# Design review: a nanobody against PilH

The target is PilH from Cyclobacteriaceae, a two-component response regulator associated with twitching motility. The sequence used may represent one domain of the protein.

Target sequence: MNPKIVLVEDEEILRENLKEILEINNFEVSDFSNGNQVLEYLKSNKTSLIISDLMMPEMDGHRLLQQIRSNEWTKDIPFILLSAKIEQDDRDKSFALGADQYLIKPIKTVDLIKSIKSILKD

Starting nanobody (VHH, 118 residues): EVQLVESGGGLVQPGGSLRLSCAASGFTLSDYYMSWVRQAPGKGLEWIGRIDYRGRTIYNPSLQSLVTISRDNSKNTLYLQMNSLRAEDTATYYCARAGDKGSTLLYWGQGTTVTVSS

Structure prediction before any mutation:
Amino acid sequence: MNPKIVLVEDEEILRENLKEILEINNFEVSDFSNGNQVLEYLKSNKTSLIISDLMMPEMDGHRLLQQIRSNEWTKDIPFILLSAKIEQDDRDKSFALGADQYLIKPIKTVDLIKSIKSILKD
Amino acid sequence: EVQLVESGGGLVQPGGSLRLSCAASGFTLSDYYMSWVRQAPGKGLEWIGRIDYRGRTIYNPSLQSLVTISRDNSKNTLYLQMNSLRAEDTATYYCARAGDKGSTLLYWGQGTTVTVSS
């Protein structure tokens, strides 16, 4: 059974590239362009890991993370944030809100897969 | 009302150890992600680490060997153990609670000041 990953990224080309990388590495992927779609999906679908962009229209990655951590059914799902921002404040806030990992764009395939495998071993 | 009160700060010599406390009231500490954060004079905030609902911890890699976060649920108190302190560890130390549902704002304590000086 391949682990199911939810991928949230508003930039279509990056989203498609990340999905392909994950599928080649034997992950089952459901991808979305915004955080509201994820919350609806999670009401009826089990998920092993969420990967979300930090900067998204309507619901950014910090708001999505807080929604996930505040819900009894989803609060333990591992959460990786992707960001173009290198500033320490955004990274620190991400971990304080409950992120399991924070990766800086452009995303190196090796780093992404290593992070996922490390998180899922727990 | 939600309150976080840090204590245990003070003057310590380089190489020394110190344990900070954060007494929480108005909420159950183990229901929230809790963090320790510090701010050196004239610098930005630096996240130290966090503890989750199950007591699992994640630390800032640069500080991981120097600090340990723990909690005592019967006292509703969060702790930060610091070892091998250096002058650069001089800062005000805060505990912080993750926000309620729908909020990305953190609740902060008043802070406790640690000065590392020979």

The modelled site on PilH spans helical residues from H62 to S70 and from D92 to L97, together with loop residues K75, D76 and G98 to D100. Numbering is sequential along each chain and follows no antibody scheme. Every structure and effect reported here is computed rather than measured.

## 1. G to N at position 102

This CDR3 mutant is predicted to bind PilH less tightly than the starting design, which remains the baseline. Neither can be placed reliably on the target, so contacts cannot explain the difference.

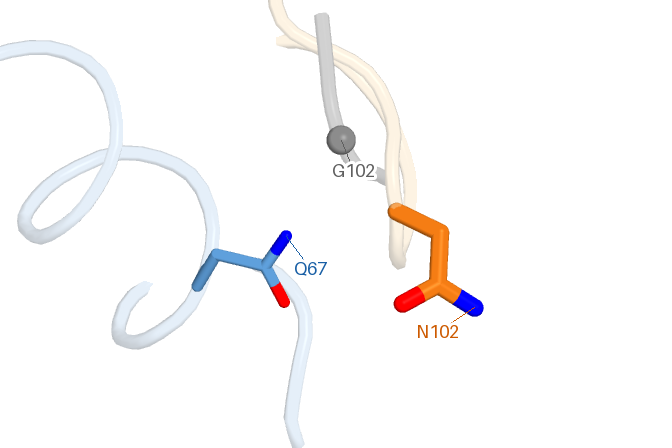
G to N at position 102 is shown near target Q67, with the old side chain gray, the new one orange and the target blue. These views use one predicted model apiece and draw its polar contacts as dashes; a bond that most other predictions lack is treated as absent in the text.

## 2. G to Y at position 102 and L to E at position 105

The predicted affinity conferred by these CDR3 mutations far exceeds that of the baseline, and both are carried forward. The nanobody now takes up a defined position, with E105 grazing target K93 and Y102 making no persistent contact. An acid plausibly suits the nearby lysine better than leucine does, but neither mutation can be credited alone.

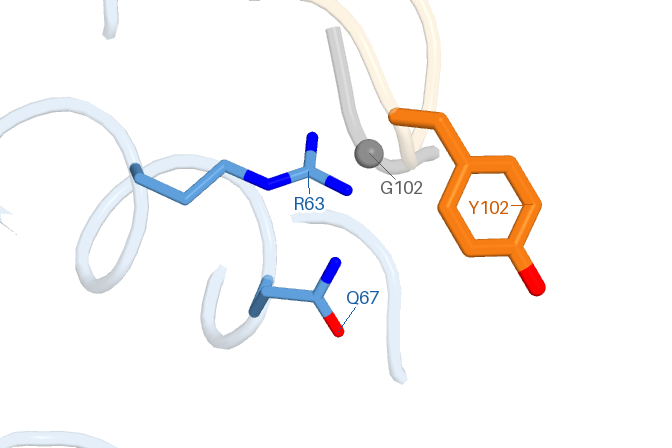
G to Y at position 102 is shown with target R63 and Q67.

## 3. Y to R at position 53 and A to Y at position 98

For this mutant, modelled binding deteriorates sharply. In the baseline, CDR2 residue Y53 lies against target R69 and K75 and hydrogen-bonds to the R69 backbone, while CDR3 residue A98 rests on target L97. The mutant has no reliable placement. Arginine may be repelled by the basic patch, or tyrosine may crowd the space that alanine fits.

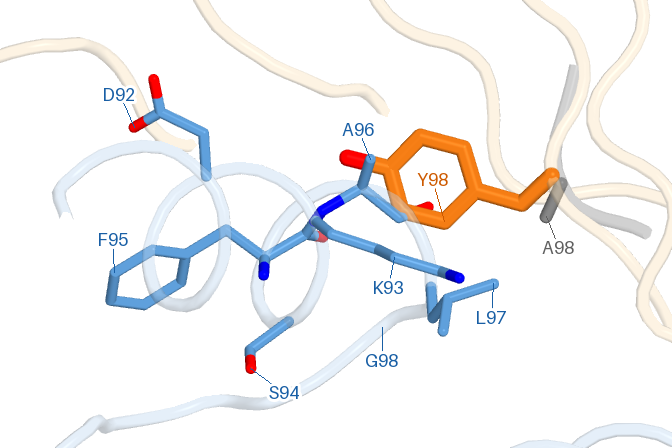
A to Y at position 98 is laid onto the baseline pose beside target D92 through G98.

## 4. R to N at position 50

This CDR2 mutant is predicted to bind far less tightly than the baseline. Binder R50 forms a salt bridge with target D100, hydrogen-bonds to the backbone of target F95 and A99, and lies against target G98. With asparagine, the binding geometry becomes uncertain, probably because a short, neutral amide lacks the reach and charge for that network.

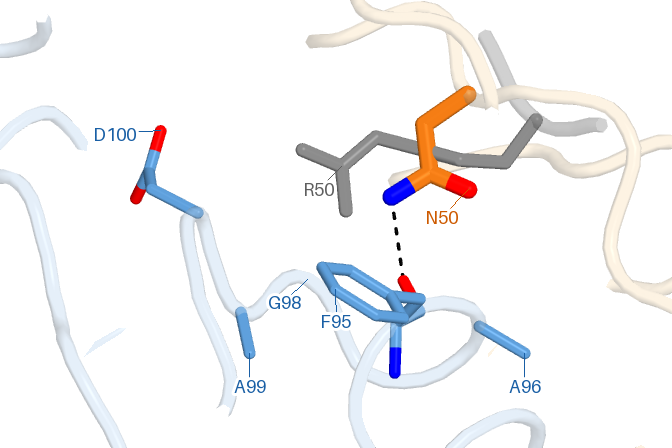
R to N at position 50 is shown with target F95, G98, A99 and D100.

## 5. I to L at position 58

The computed affinity with leucine exceeds that of the baseline, and the mutation is kept. In CDR2, I58 has no lasting target contact, whereas L58 meets target F95. The two side chains are equal in size, so moving the branch outward probably brings hydrophobic surface closer to the phenylalanine.

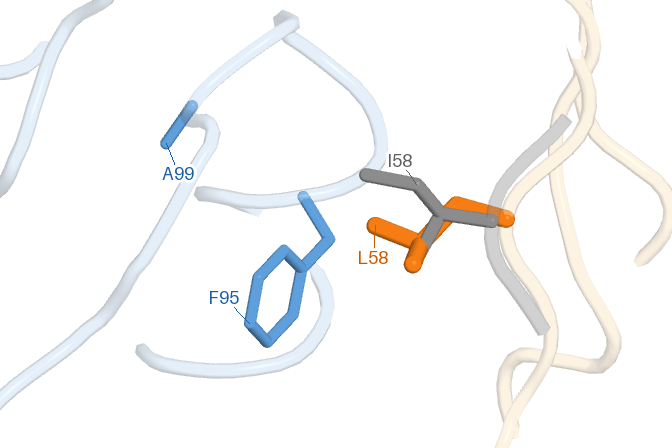
I to L at position 58 is shown with target F95 and A99.

## 6. Y to W at position 53 and D to Y at position 100

For this pair, binding is expected to weaken. W53 stays against target R69 and K75 but trades the hydrogen bond to the R69 backbone for one to target D76. In CDR3, binder D100 only brushes target Q66 and S70, while Y100 rests on S70. Binder K101 loses its backbone bond to target Q67, and binder T104 leaves Q66. Either larger ring could be responsible.

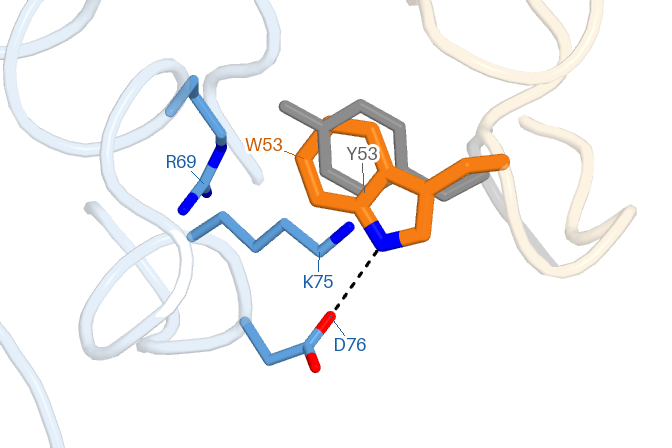
Y to W at position 53 is shown with target R69, K75 and D76.

## 7. R to F at position 50 and Y to D at position 53

This double CDR2 mutant is predicted to bind much less tightly than the baseline, and it finds no dependable orientation. Phenylalanine cannot reproduce arginine's hydrogen bonds or its bridge to target D100. Aspartate complements the charge of target R69 and K75 but lacks the ring that lies against them. Their separate costs are unresolved.

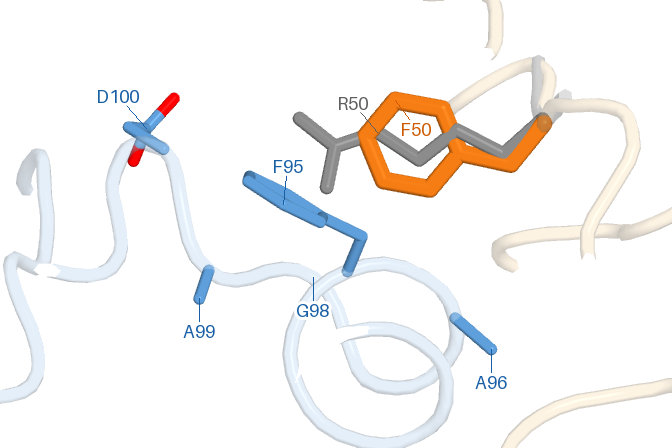
R to F at position 50 is laid onto the baseline pose near target F95, A99 and D100.

## 8. G to S at position 99

The predicted affinity with serine trails that of the baseline. The backbone of CDR3 residue G99 hydrogen-bonds to target Q66, which S99 only grazes. Binder D100 gains a backbone bond to Q66, while binder T104 leaves Q66 and gains a hydrogen bond to target K93. Glycine may permit a loop shape that serine disfavors.

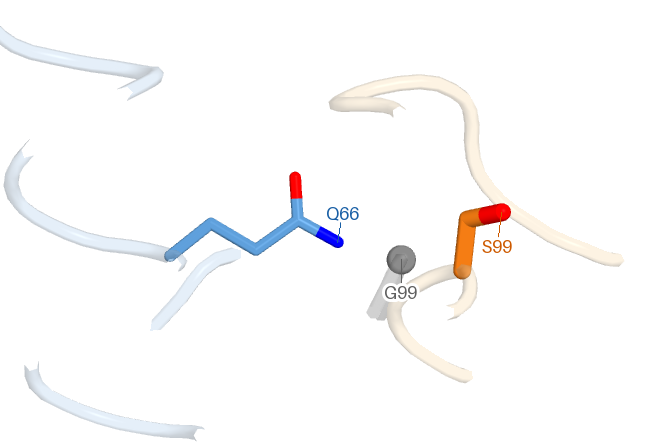
G to S at position 99 is shown with target Q66.

## 9. S to T at position 103

For this CDR3 mutant, modelled binding improves, and it becomes the baseline. Serine and threonine both make only glancing contact with target Q66. Nearby, binder D100 gains a backbone hydrogen bond to Q66 as binder T104 loses its contact there. The benefit may be indirect, with the branched side chain steadying the loop.

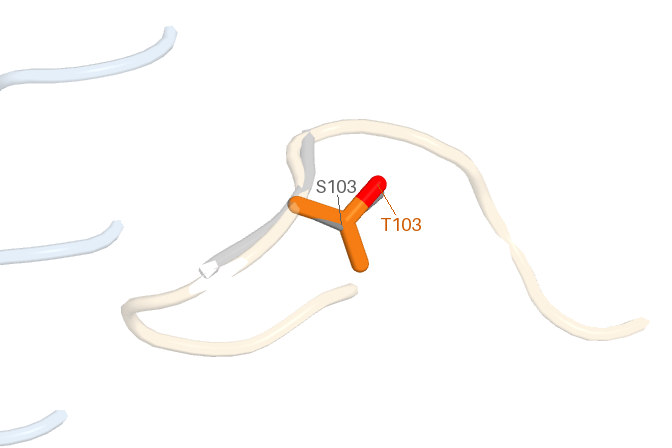
S to T at position 103 is shown with no target residue close enough to draw.

## 10. G to S at position 99, with T103 present

This mutant is predicted to bind less tightly than the updated baseline. Position 99 again loses its backbone bond to target Q66, and serine merely skims Q66 and target L97. A new backbone bond from binder K101 to Q66 apparently does not compensate.

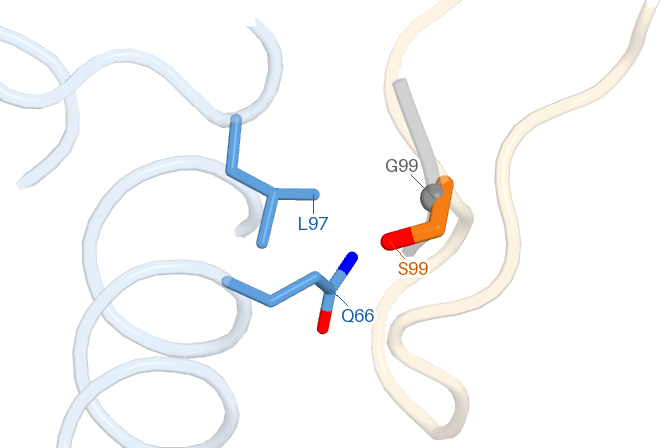
G to S at position 99 is shown with target Q66 and L97.

## 11. Y to G at position 53

The computed affinity with glycine falls below that of the baseline. Tyrosine's contacts with target R69 and K75 disappear. Elsewhere, framework residue W47 gains a backbone bond to target D92, binder R50 bonds to the backbone of target G98, and binder R54 settles against target D76. The decline despite these gains suggests that the tyrosine contributes directly.

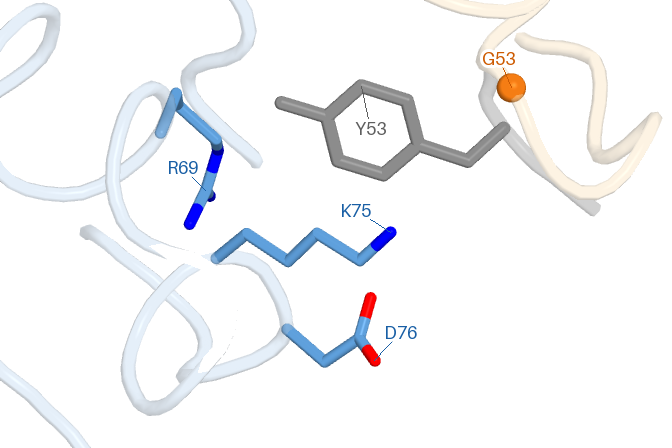
Y to G at position 53 is shown with target R69, K75 and D76.

## 12. T to N at position 104

For this CDR3 mutant, predicted binding is essentially unchanged, and the baseline keeps threonine. Both residues lie against target H62 and R63 and make a backbone hydrogen bond to target K93. Asparagine also reaches target Q66 without evident benefit, so either small polar side chain seems to fit.

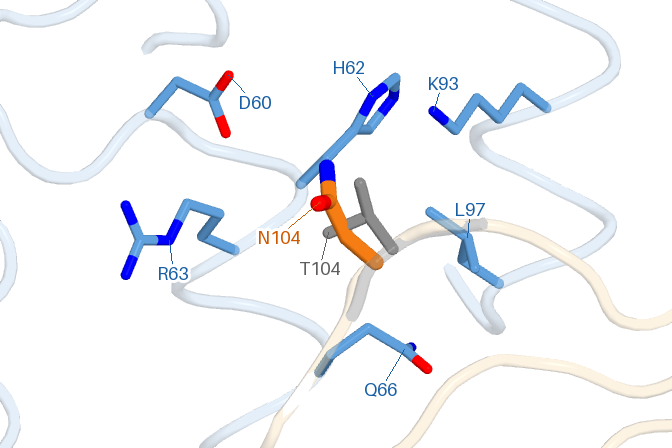
T to N at position 104 is shown with target H62, R63, Q66 and K93.

## 13. Y to G at position 53 and G to S at position 99

This mutant is predicted to bind far less tightly than the baseline. G53 gives up target R69 and K75, and S99 replaces the backbone bond to target Q66 with marginal contacts. Binder R50 loses its bond to target F95, and binder T104 and E105 lose theirs to target K93, although binder S35 and W47 now meet target A96. Each mutation is unfavorable alone, and their costs appear to accumulate.

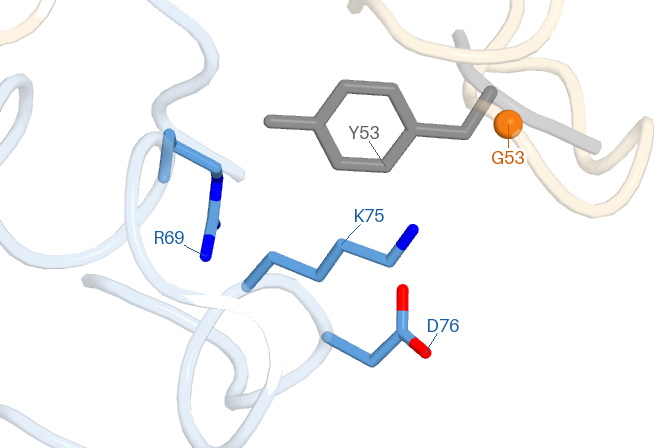
Y to G at position 53 in the double mutant is shown with target R69, K75 and D76.

## 14. R to N at position 50, with L58 and T103 present

The modelled affinity with asparagine trails that of the baseline by a wide margin. N50 retains the hydrogen bond to the backbone of target F95 but loses target G98, A99 and D100. The salt bridge from binder E105 to target K93 also breaks. New contacts, including binder L58 against target D100, appear to be poor substitutes for the arginine network.

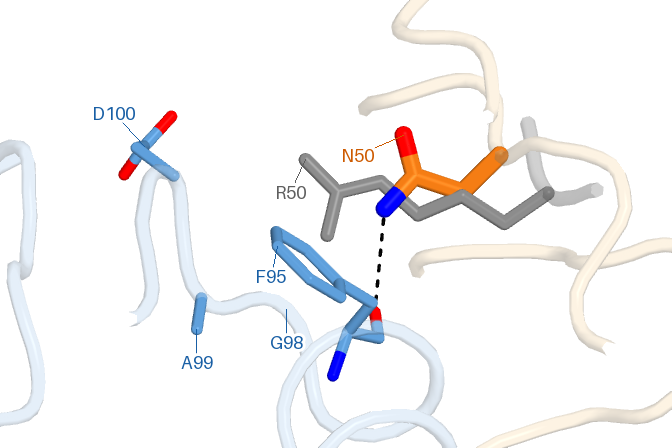
R to N at position 50 is shown beside target F95, G98, A99 and D100.

## 15. E to D at position 105

For this mutant, binding is expected to stay about the same, and the baseline keeps glutamate. The shorter acid only brushes target K93 instead of forming a salt bridge, while binder T104 regains contact with target Q66. The bridge may contribute little, or the retained charge and added contact may offset its loss.

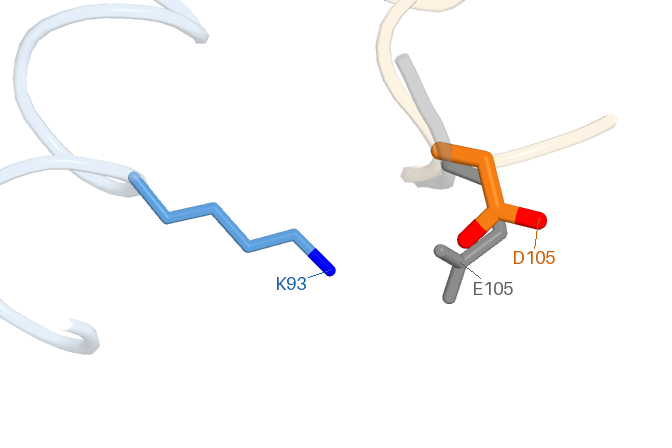
E to D at position 105 is shown with target K93.

## 16. L to I at position 106

This CDR3 mutant is predicted to bind much less tightly than the baseline. L106 sits against target A96 and L97, whereas I106 reaches only L97, and binder E105 loses its bridge to target K93. Since mutant 15 tolerates losing that bridge, a poorer hydrophobic fit from branching next to the backbone is the likelier cause.

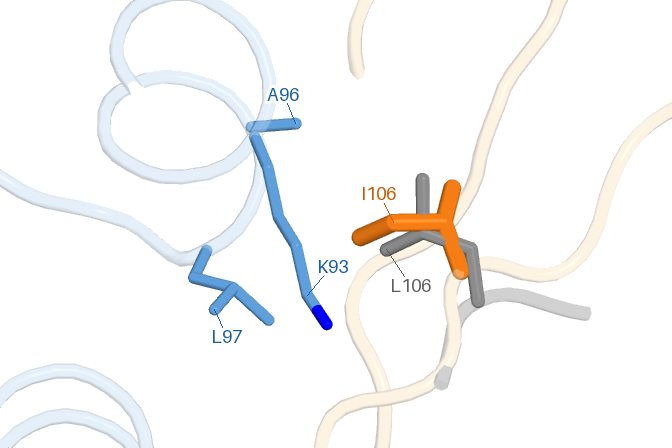
L to I at position 106 is shown with target K93, A96 and L97.

## 17. D to P at position 100

The computed affinity with proline falls far short of the baseline's. The backbone bond to target Q66 survives, but binder A98 leaves target L97, and binder R50 loses its F95 bond and G98 contact on the target. Binder W47 and Y102 gain contacts. Proline's rigid ring may reshape CDR3 and shift how the whole nanobody sits.

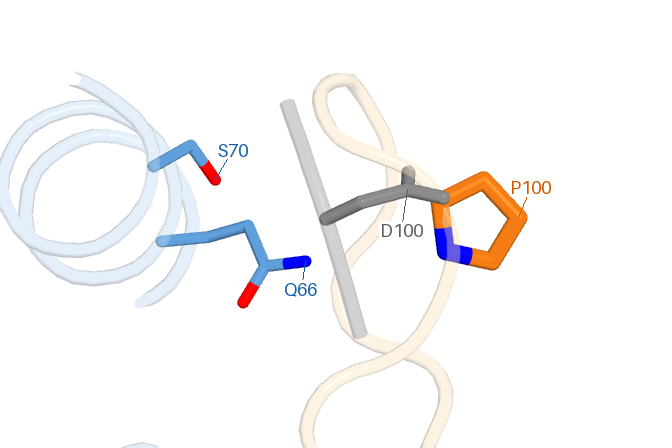
D to P at position 100 is shown with target Q66 and S70.

## 18. K to I at position 101

For this CDR3 mutant, predicted binding deteriorates. K101 makes backbone hydrogen bonds to target Q67 and S70. I101 bonds to target R63 and Q67 and rests against Q67, while binder T104 gains a hydrogen bond to target K93. Losing S70 may matter, but the contacts do not clearly explain the decline.

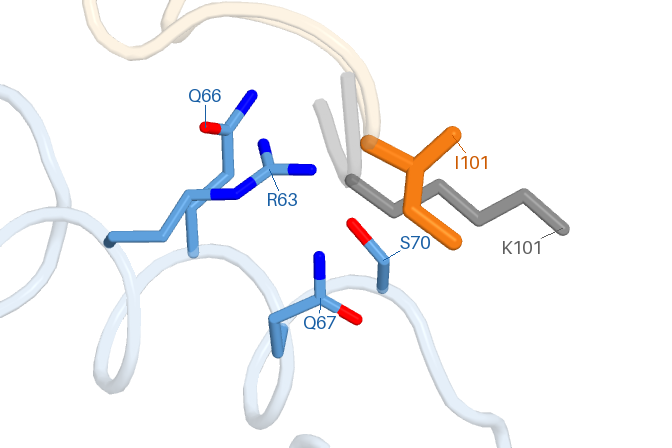
K to I at position 101 is shown with target R63, Q66, Q67 and S70.

## What the predictions favor

The best design is mutant 9, carrying I to L at position 58, G to Y at position 102, S to T at position 103 and L to E at position 105. It is predicted to bind far better than the start, with moderate confidence in its interface.

Final sequence: EVQLVESGGGLVQPGGSLRLSCAASGFTLSDYYMSWVRQAPGKGLEWIGRIDYRGRTLYNPSLQSLVTISRDNSKNTLYLQMNSLRAEDTATYYCARAGDKYTTELYWGQGTTVTVSS

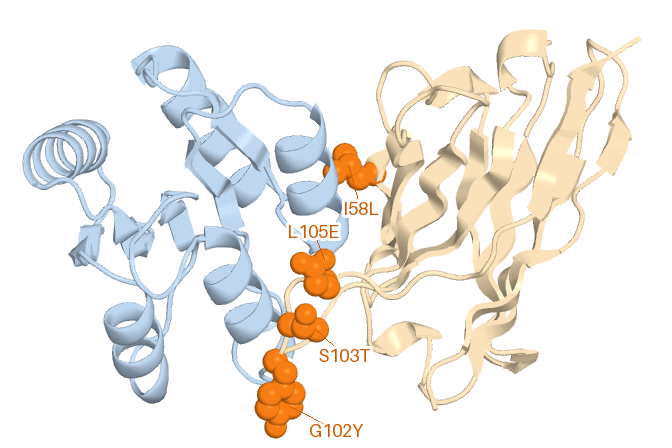
The final complex is shown with PilH pale blue, the nanobody pale orange and the side chains that differ from the start as orange spheres.

In CDR2, the predictions favor arginine at 50 to reach target D100 and the nearby backbone, tyrosine at 53 against target R69 and K75, and leucine at 58 on target F95. Binder Y33, W47 and R54 also contact the target but are untested.

In CDR3, they favor glycine at 99, threonine at 103, and leucine at 106 over target A96 and L97, with the backbone of binder residues 99 to 101 bonding to target Q66, Q67 and S70. Position 104 accepts threonine or asparagine, and position 105 accepts either acid near target K93. The individual roles of binder A98 and Y102 remain unresolved.

The predictions argue against shortening binder R50, removing the ring at 53, or introducing serine at 99, proline at 100, or isoleucine at 101 or 106.